# Fitting a minibinder to a ferritin-like domain

How does a small protein grip a greasy helical surface with charges along its rim? This site poses that problem: the binder must cover exposed hydrocarbon while accommodating polar neighbours. The target is a ferritin-like domain-containing protein from the PVC group of bacteria. All structures and binding effects described here are computed, and none is measured.

Target sequence: MNVTEWTQHFERNKHHRIEPNWQAPHRLHGGTLRKLIRSLQQFQLGDGGGPAYLIAGNRGTLLDADAGMKRLVDLWFAEEAEHSRLLGSALQRFGAPEIQSHWSFSLFCGLREHLGVQFELSALLLTEIVSHVYYKMMYRHCPDEAVRGMCRLIIRDEAGHIAFHRARLRAEGRQHGRSYGRVWESLFRARGLAAGTVLWVNHRSALLAMGATDGEFYGGIWRDMGRFIRRLREAPSSRHGARPTATAEKEIHASLSMLSNGS

Starting binder, 89 residues: MKKLTFKLKKLKVVLEKEGNNAKMIIESDDKVLVFELEGDEFKAYIYPKGEKPKELSEEEQKRLIREFAKKYPDEFNFFIVLFILFALL

The binder begins with two strands near target Trp103, Leu107, Leu111 and His114. Its first helix meets target Glu113 and His114, and its second lies along target residues including Leu187, Arg191 and Val198. Every substitution is made in the binder, and each design is compared with the incumbent, the best so far.

## Design 1

What is the predicted verdict on Ile65→Ala?

Result: Strongly unfavourable, with much weaker binding expected. Ile65, in the first helix, only grazes target His114 and Leu115, yet the alanine version cannot be placed on the target with confidence. So light a contact hardly explains the loss; isoleucine may also support the binder's own fold. The starting design stays.

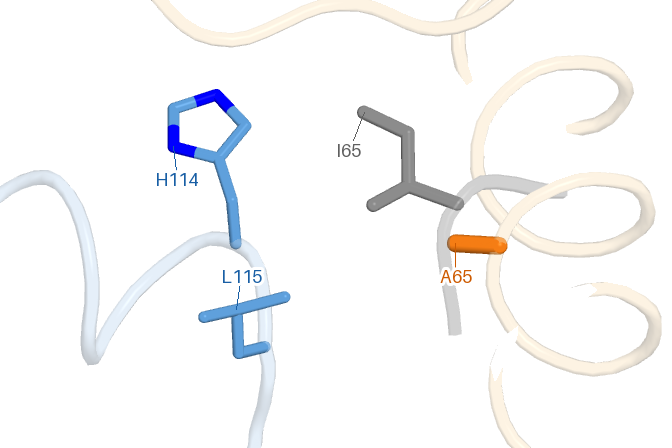
Ile65→Ala overlaid on the earlier pose near target His114 and Leu115, with the old side chain gray, the new one orange and target residues blue. Only one of the repeated predictions is pictured each time, with dashes for its possible hydrogen bonds; some don't hold up in repeat predictions, and the text doesn't count them.

## Design 2

If we make Asn77→Lys, do we lose predicted affinity?

Result: Yes, it falls steeply. Asn77, in the second helix, hydrogen-bonds to target Ser122 and rests against target Arg191. With lysine, no reliable binding geometry emerges. A plausible cause is repulsion between the new positive charge and that arginine. The substitution is dropped.

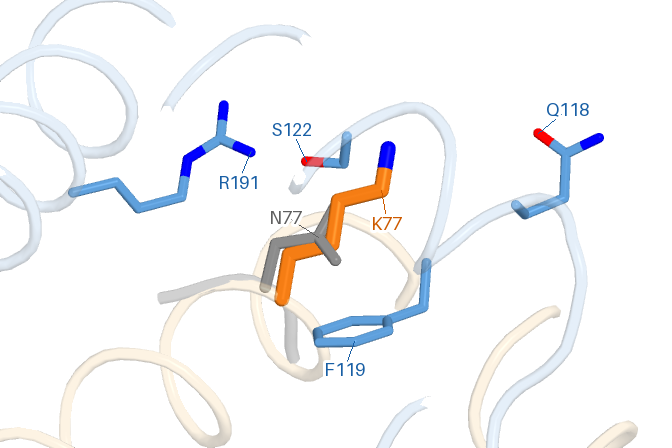
Asn77→Lys overlaid on the earlier pose, with target Gln118, Phe119, Ser122 and Arg191.

## Design 3

Is it fair to say that Phe78→Ile outperforms the incumbent in modelled binding?

Result: Yes, by a wide margin. Phe78, in the second helix, touches target Leu187, Ala190 and Arg191; isoleucine keeps only Leu187. Elsewhere, binder Asp40 gains a hydrogen bond to target Ser101 and binder Phe83 meets target Leu107, although binder Asp74 loses its salt bridge to target Arg178. The smaller side chain may let the whole binder settle more favourably. This design becomes the incumbent.

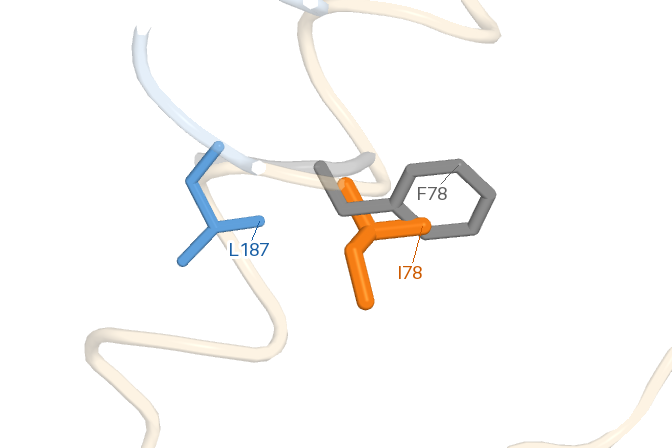
Phe78→Ile beside target Leu187, with the old binder overlaid on the new pose.

## Design 4

Does Phe42→His/Arg66→His/Leu88→His improve predicted recognition of the target?

Result: No, recognition worsens greatly. Phe42, on a strand, covers target Leu107, Gly110, Leu111 and His114, whereas histidine reaches only Gly110, hydrogen-bonding to its backbone. His66 lacks the arginine's hydrogen bond to the target Glu113 backbone. His88 keeps target Trp103 but gives up Thr197 and Val198, and the binder shifts position. Polar rings probably suit these greasy patches poorly, though no single substitution can be blamed. None is kept.

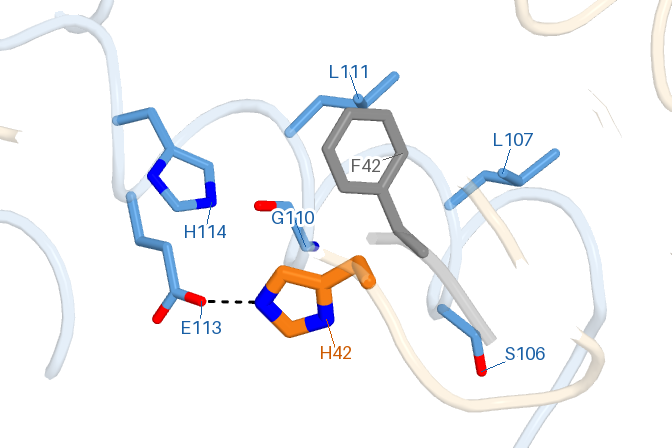
Phe42→His among target Leu107, Gly110, Leu111 and His114.

## Design 5

If we introduce Lys62→Leu/Leu88→Ile, does predicted binding go down?

Result: Yes, it drops sharply. In the first helix, Leu62 still touches target Glu113 and His114 but cannot form the lysine's salt bridge to Glu113. Near the binder's end, Ile88 meets the same target residues as leucine: Trp103, Thr197 and Val198. The missing bridge or the altered branching could matter, and this pair cannot separate them. The incumbent stands.

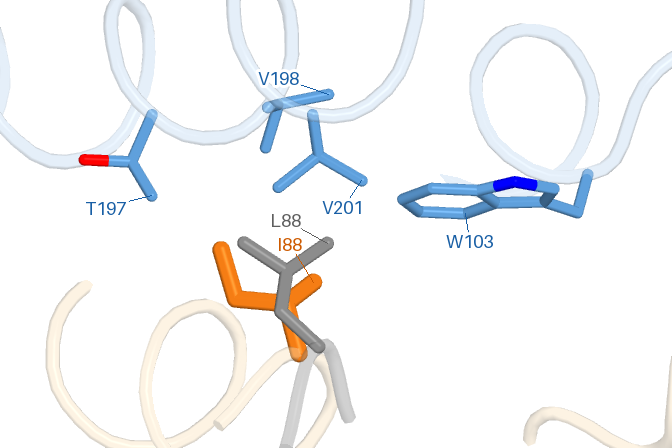
Leu88→Ile beside target Trp103, Thr197, Val198 and Val201.

## Design 6

What is the net predicted effect of Ala44→Phe/Asn77→Thr?

Result: A large loss in binding. In the incumbent, Ala44 sits on a strand against target His114, and Asn77 touches target Leu187 and Arg191. The variant finds no convincing position on the target. A phenyl ring may be too big for the space a methyl group fills, but threonine, less comfortable in helices, could contribute. Both are discarded.

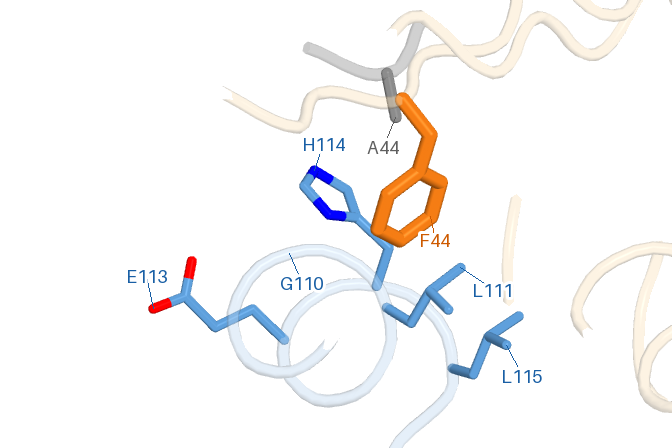
Ala44→Phe overlaid on the earlier pose near target Leu111, His114 and Leu115.

## Design 7

How do the predictions judge Gln61→Arg?

Result: Favourably: binding improves. Gln61, in the first helix, has no lasting contact with the target, while arginine hydrogen-bonds to target His114. Its longer reach seems to outweigh contacts lost along the second helix, including binder Phe76 with target Leu115. Arg61 is carried forward.

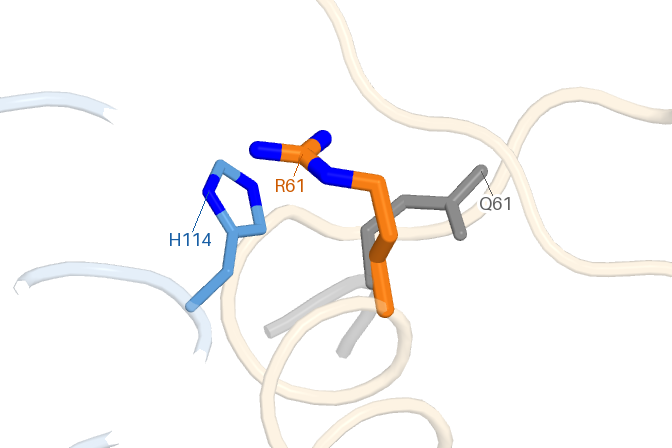
Gln61→Arg beside target His114.

## Design 8

Does making Gly39→Ile/Arg61→Asp/Lys62→Asn cost predicted affinity?

Result: Yes, a great deal. Loop position 39 merely brushes target Trp103 before and after. Asp61 loses the hydrogen bond to target His114. Asn62 trades the salt bridge for hydrogen bonds to target His114 and the Glu113 backbone, while binder Asp40 lets go of target Ser101 and His102. Removing two positive charges and adding a negative one near a glutamate may hurt, as may stiffening the loop. The incumbent remains.

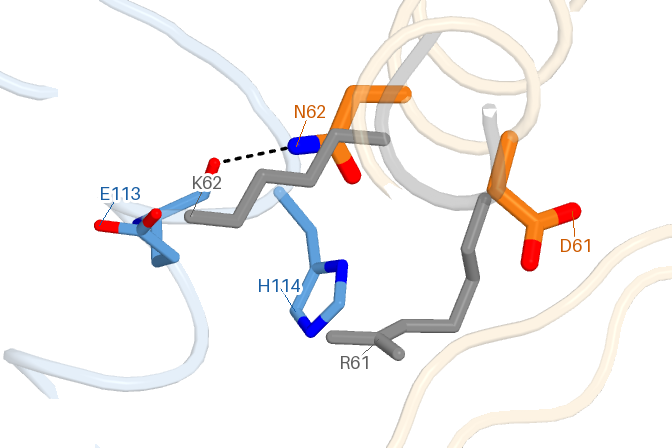
Arg61→Asp/Lys62→Asn near target Glu113 and His114.

## Design 9

Is Ile80→Val/Ala87→Ile expected to bind better than the incumbent?

Result: Yes, it comes out ahead. Both positions lie in the second helix. Ile80 touches target Leu111 and Leu115, whereas valine meets target Phe119. Ala87 makes no consistent contact, but isoleucine reaches target Trp103, whose broad ring suits a hydrocarbon partner. Binder Phe76 also regains target Leu115. The credit belongs to the pair, and both are kept.

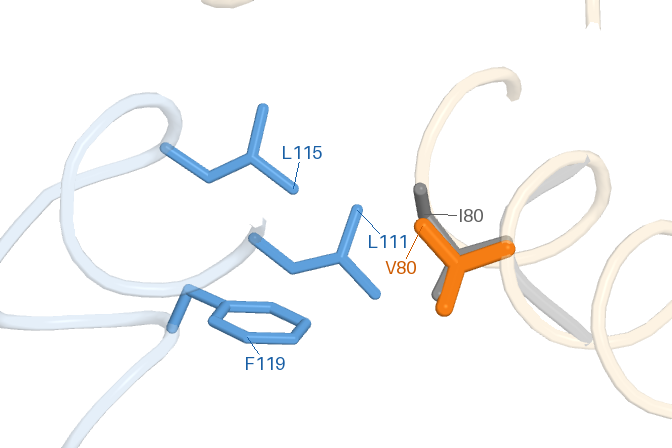
Ile80→Val among target Leu111, Leu115 and Phe119.

## Design 10

Does Lys62→Asp give better recognition of the target in the model?

Result: No, recognition worsens. The salt bridge to target Glu113 disappears, and the short aspartate scarcely reaches that residue or target His114. Binder Leu37 and Ile87 also lose target Trp103. An acid facing another acid is a likely liability. Lys62 stays for this comparison.

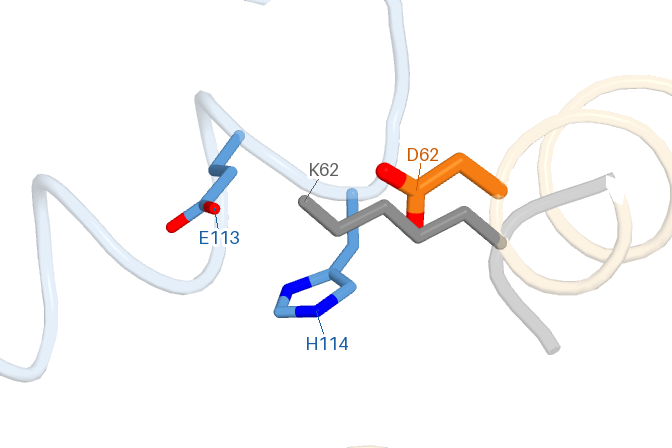
Lys62→Asp near target Glu113 and His114.

## Design 11

With Leu37→Ile, does computed binding decline?

Result: Yes, it drops. This strand position exchanges contact with target Trp103 for target Leu107. The two side chains are isomers, so shape is the likely cause: leucine branches farther from the backbone and may reach the tryptophan more easily. Leu37 is retained.

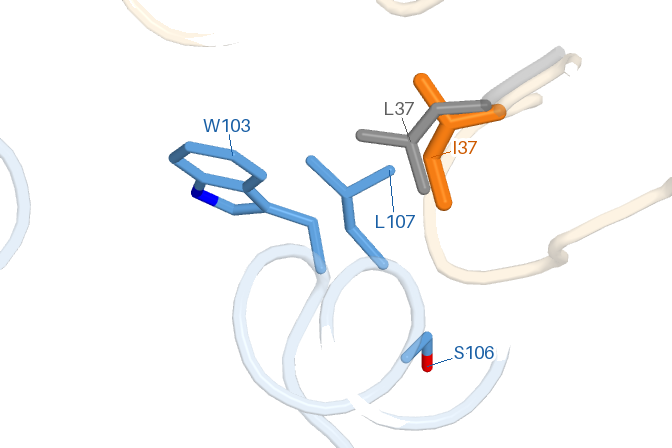
Leu37→Ile near target Trp103, Ser106 and Leu107.

## Design 12

What does Asn21→Val/Lys62→Ile/Asn77→Asp do to predicted binding overall?

Result: It brings a net gain. Strand position 21 has no regular target contact either way. Ile62 still leans on target Glu113 but loses the salt bridge and the contact with target His114. Asp77 adds a salt bridge to target Arg191. That pairing is an appealing explanation, consistent with lysine's poor showing in Design 2, but it is never tested alone. The bridge at 62 is evidently dispensable in this combination. All three are carried forward.

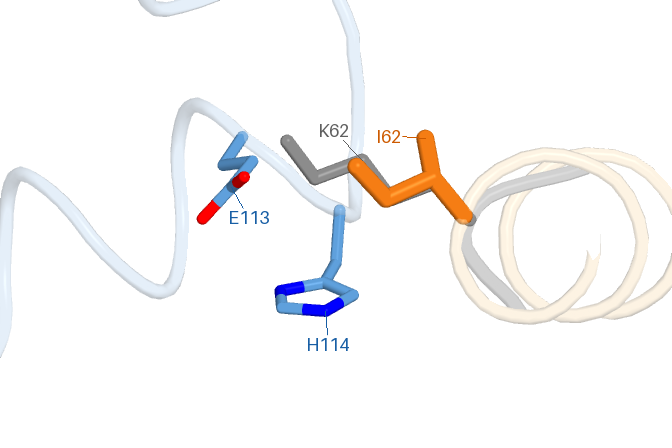
Lys62→Ile beside target Glu113 and His114.

## Design 13

What verdict do the predictions return on Ala44→Leu?

Result: Strongly unfavourable, with much weaker binding. Leucine still touches target His114, but nearby binder Phe35 loses target His114 and Leu115. Binder Asp40 loses its hydrogen bond to target Ser101, while binder Phe42 picks up target Ser106. The added bulk probably displaces the strands, which would also fit Design 6. Alanine stays.

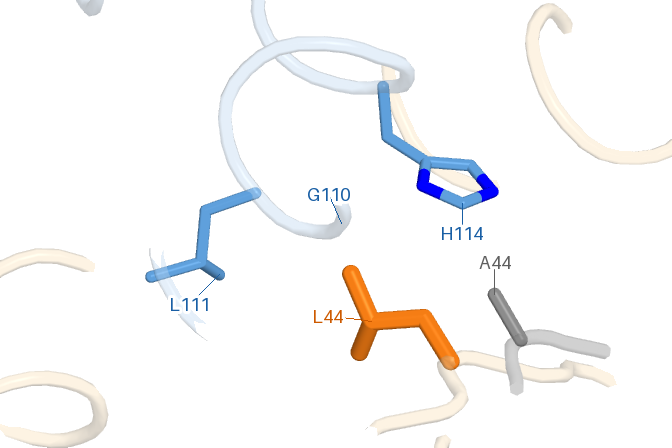
Ala44→Leu near target Gly110, Leu111 and His114.

## Design 14

If we make Phe76→Ile/Ile84→Val, is predicted affinity lost?

Result: No, it stays about the same. In the second helix, Ile76 preserves the contact with target Leu115, and position 84 only skims target Leu107 and Val198 with either side chain. Binder Leu85 gains target Ala194 as binder Phe83 loses target Leu107. Smaller hydrophobic residues appear tolerable here, but the incumbent is unchanged.

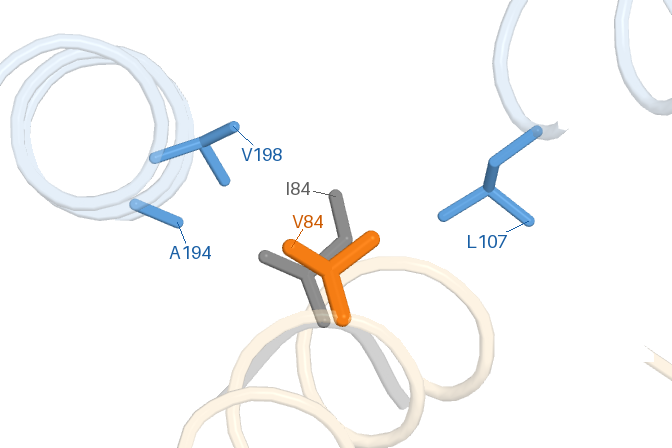
Ile84→Val near target Leu107, Ala194 and Val198.

## The best design

Design 12 is the overall best, with a confidently modelled interface and far better predicted binding than the start. It carries Asn21→Val/Gln61→Arg/Lys62→Ile/Asn77→Asp/Phe78→Ile/Ile80→Val/Ala87→Ile.

Final sequence: MKKLTFKLKKLKVVLEKEGNVAKMIIESDDKVLVFELEGDEFKAYIYPKGEKPKELSEEERIRLIREFAKKYPDEFDIFVVLFILFILL

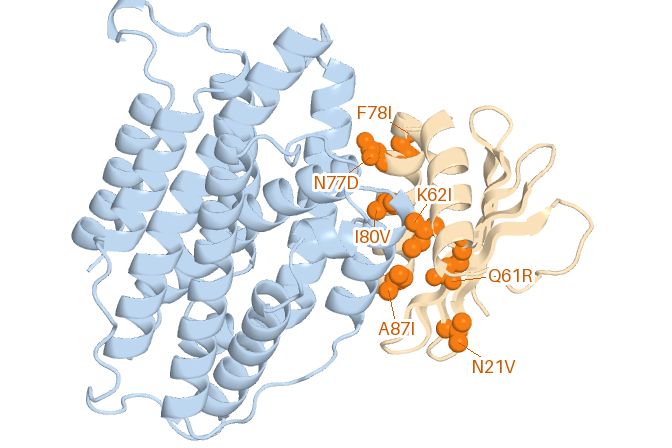
The final complex, with the target pale blue, the binder pale orange and side chains that differ from the start as orange spheres.

## What this target wants

The predictions favour hydrophobic cover of the right shape. Binder Leu37, Ile87 and Leu88 gather around target Trp103, while binder Phe35, Phe42, Val80 and Phe83 cover the patch around target Leu107 and Leu111. Facing target Leu187, isoleucine at binder position 78 is preferred to phenylalanine. Near target His114, the binder does best with small Ala44, hydrophobic Ile65 and long, hydrogen-bonding Arg61.

At the rim, binder Asp40 hydrogen-bonds to target Ser101 and binder Arg66 to the target Glu113 backbone. Binder Asp77 pairs with target Arg191, though its benefit is seen only alongside other substitutions.

The predictions argue against bulk at binder position 44, alanine at 65, isoleucine at 37, lysine at 77, aspartate at 62, and histidines introduced together at 42, 66 and 88.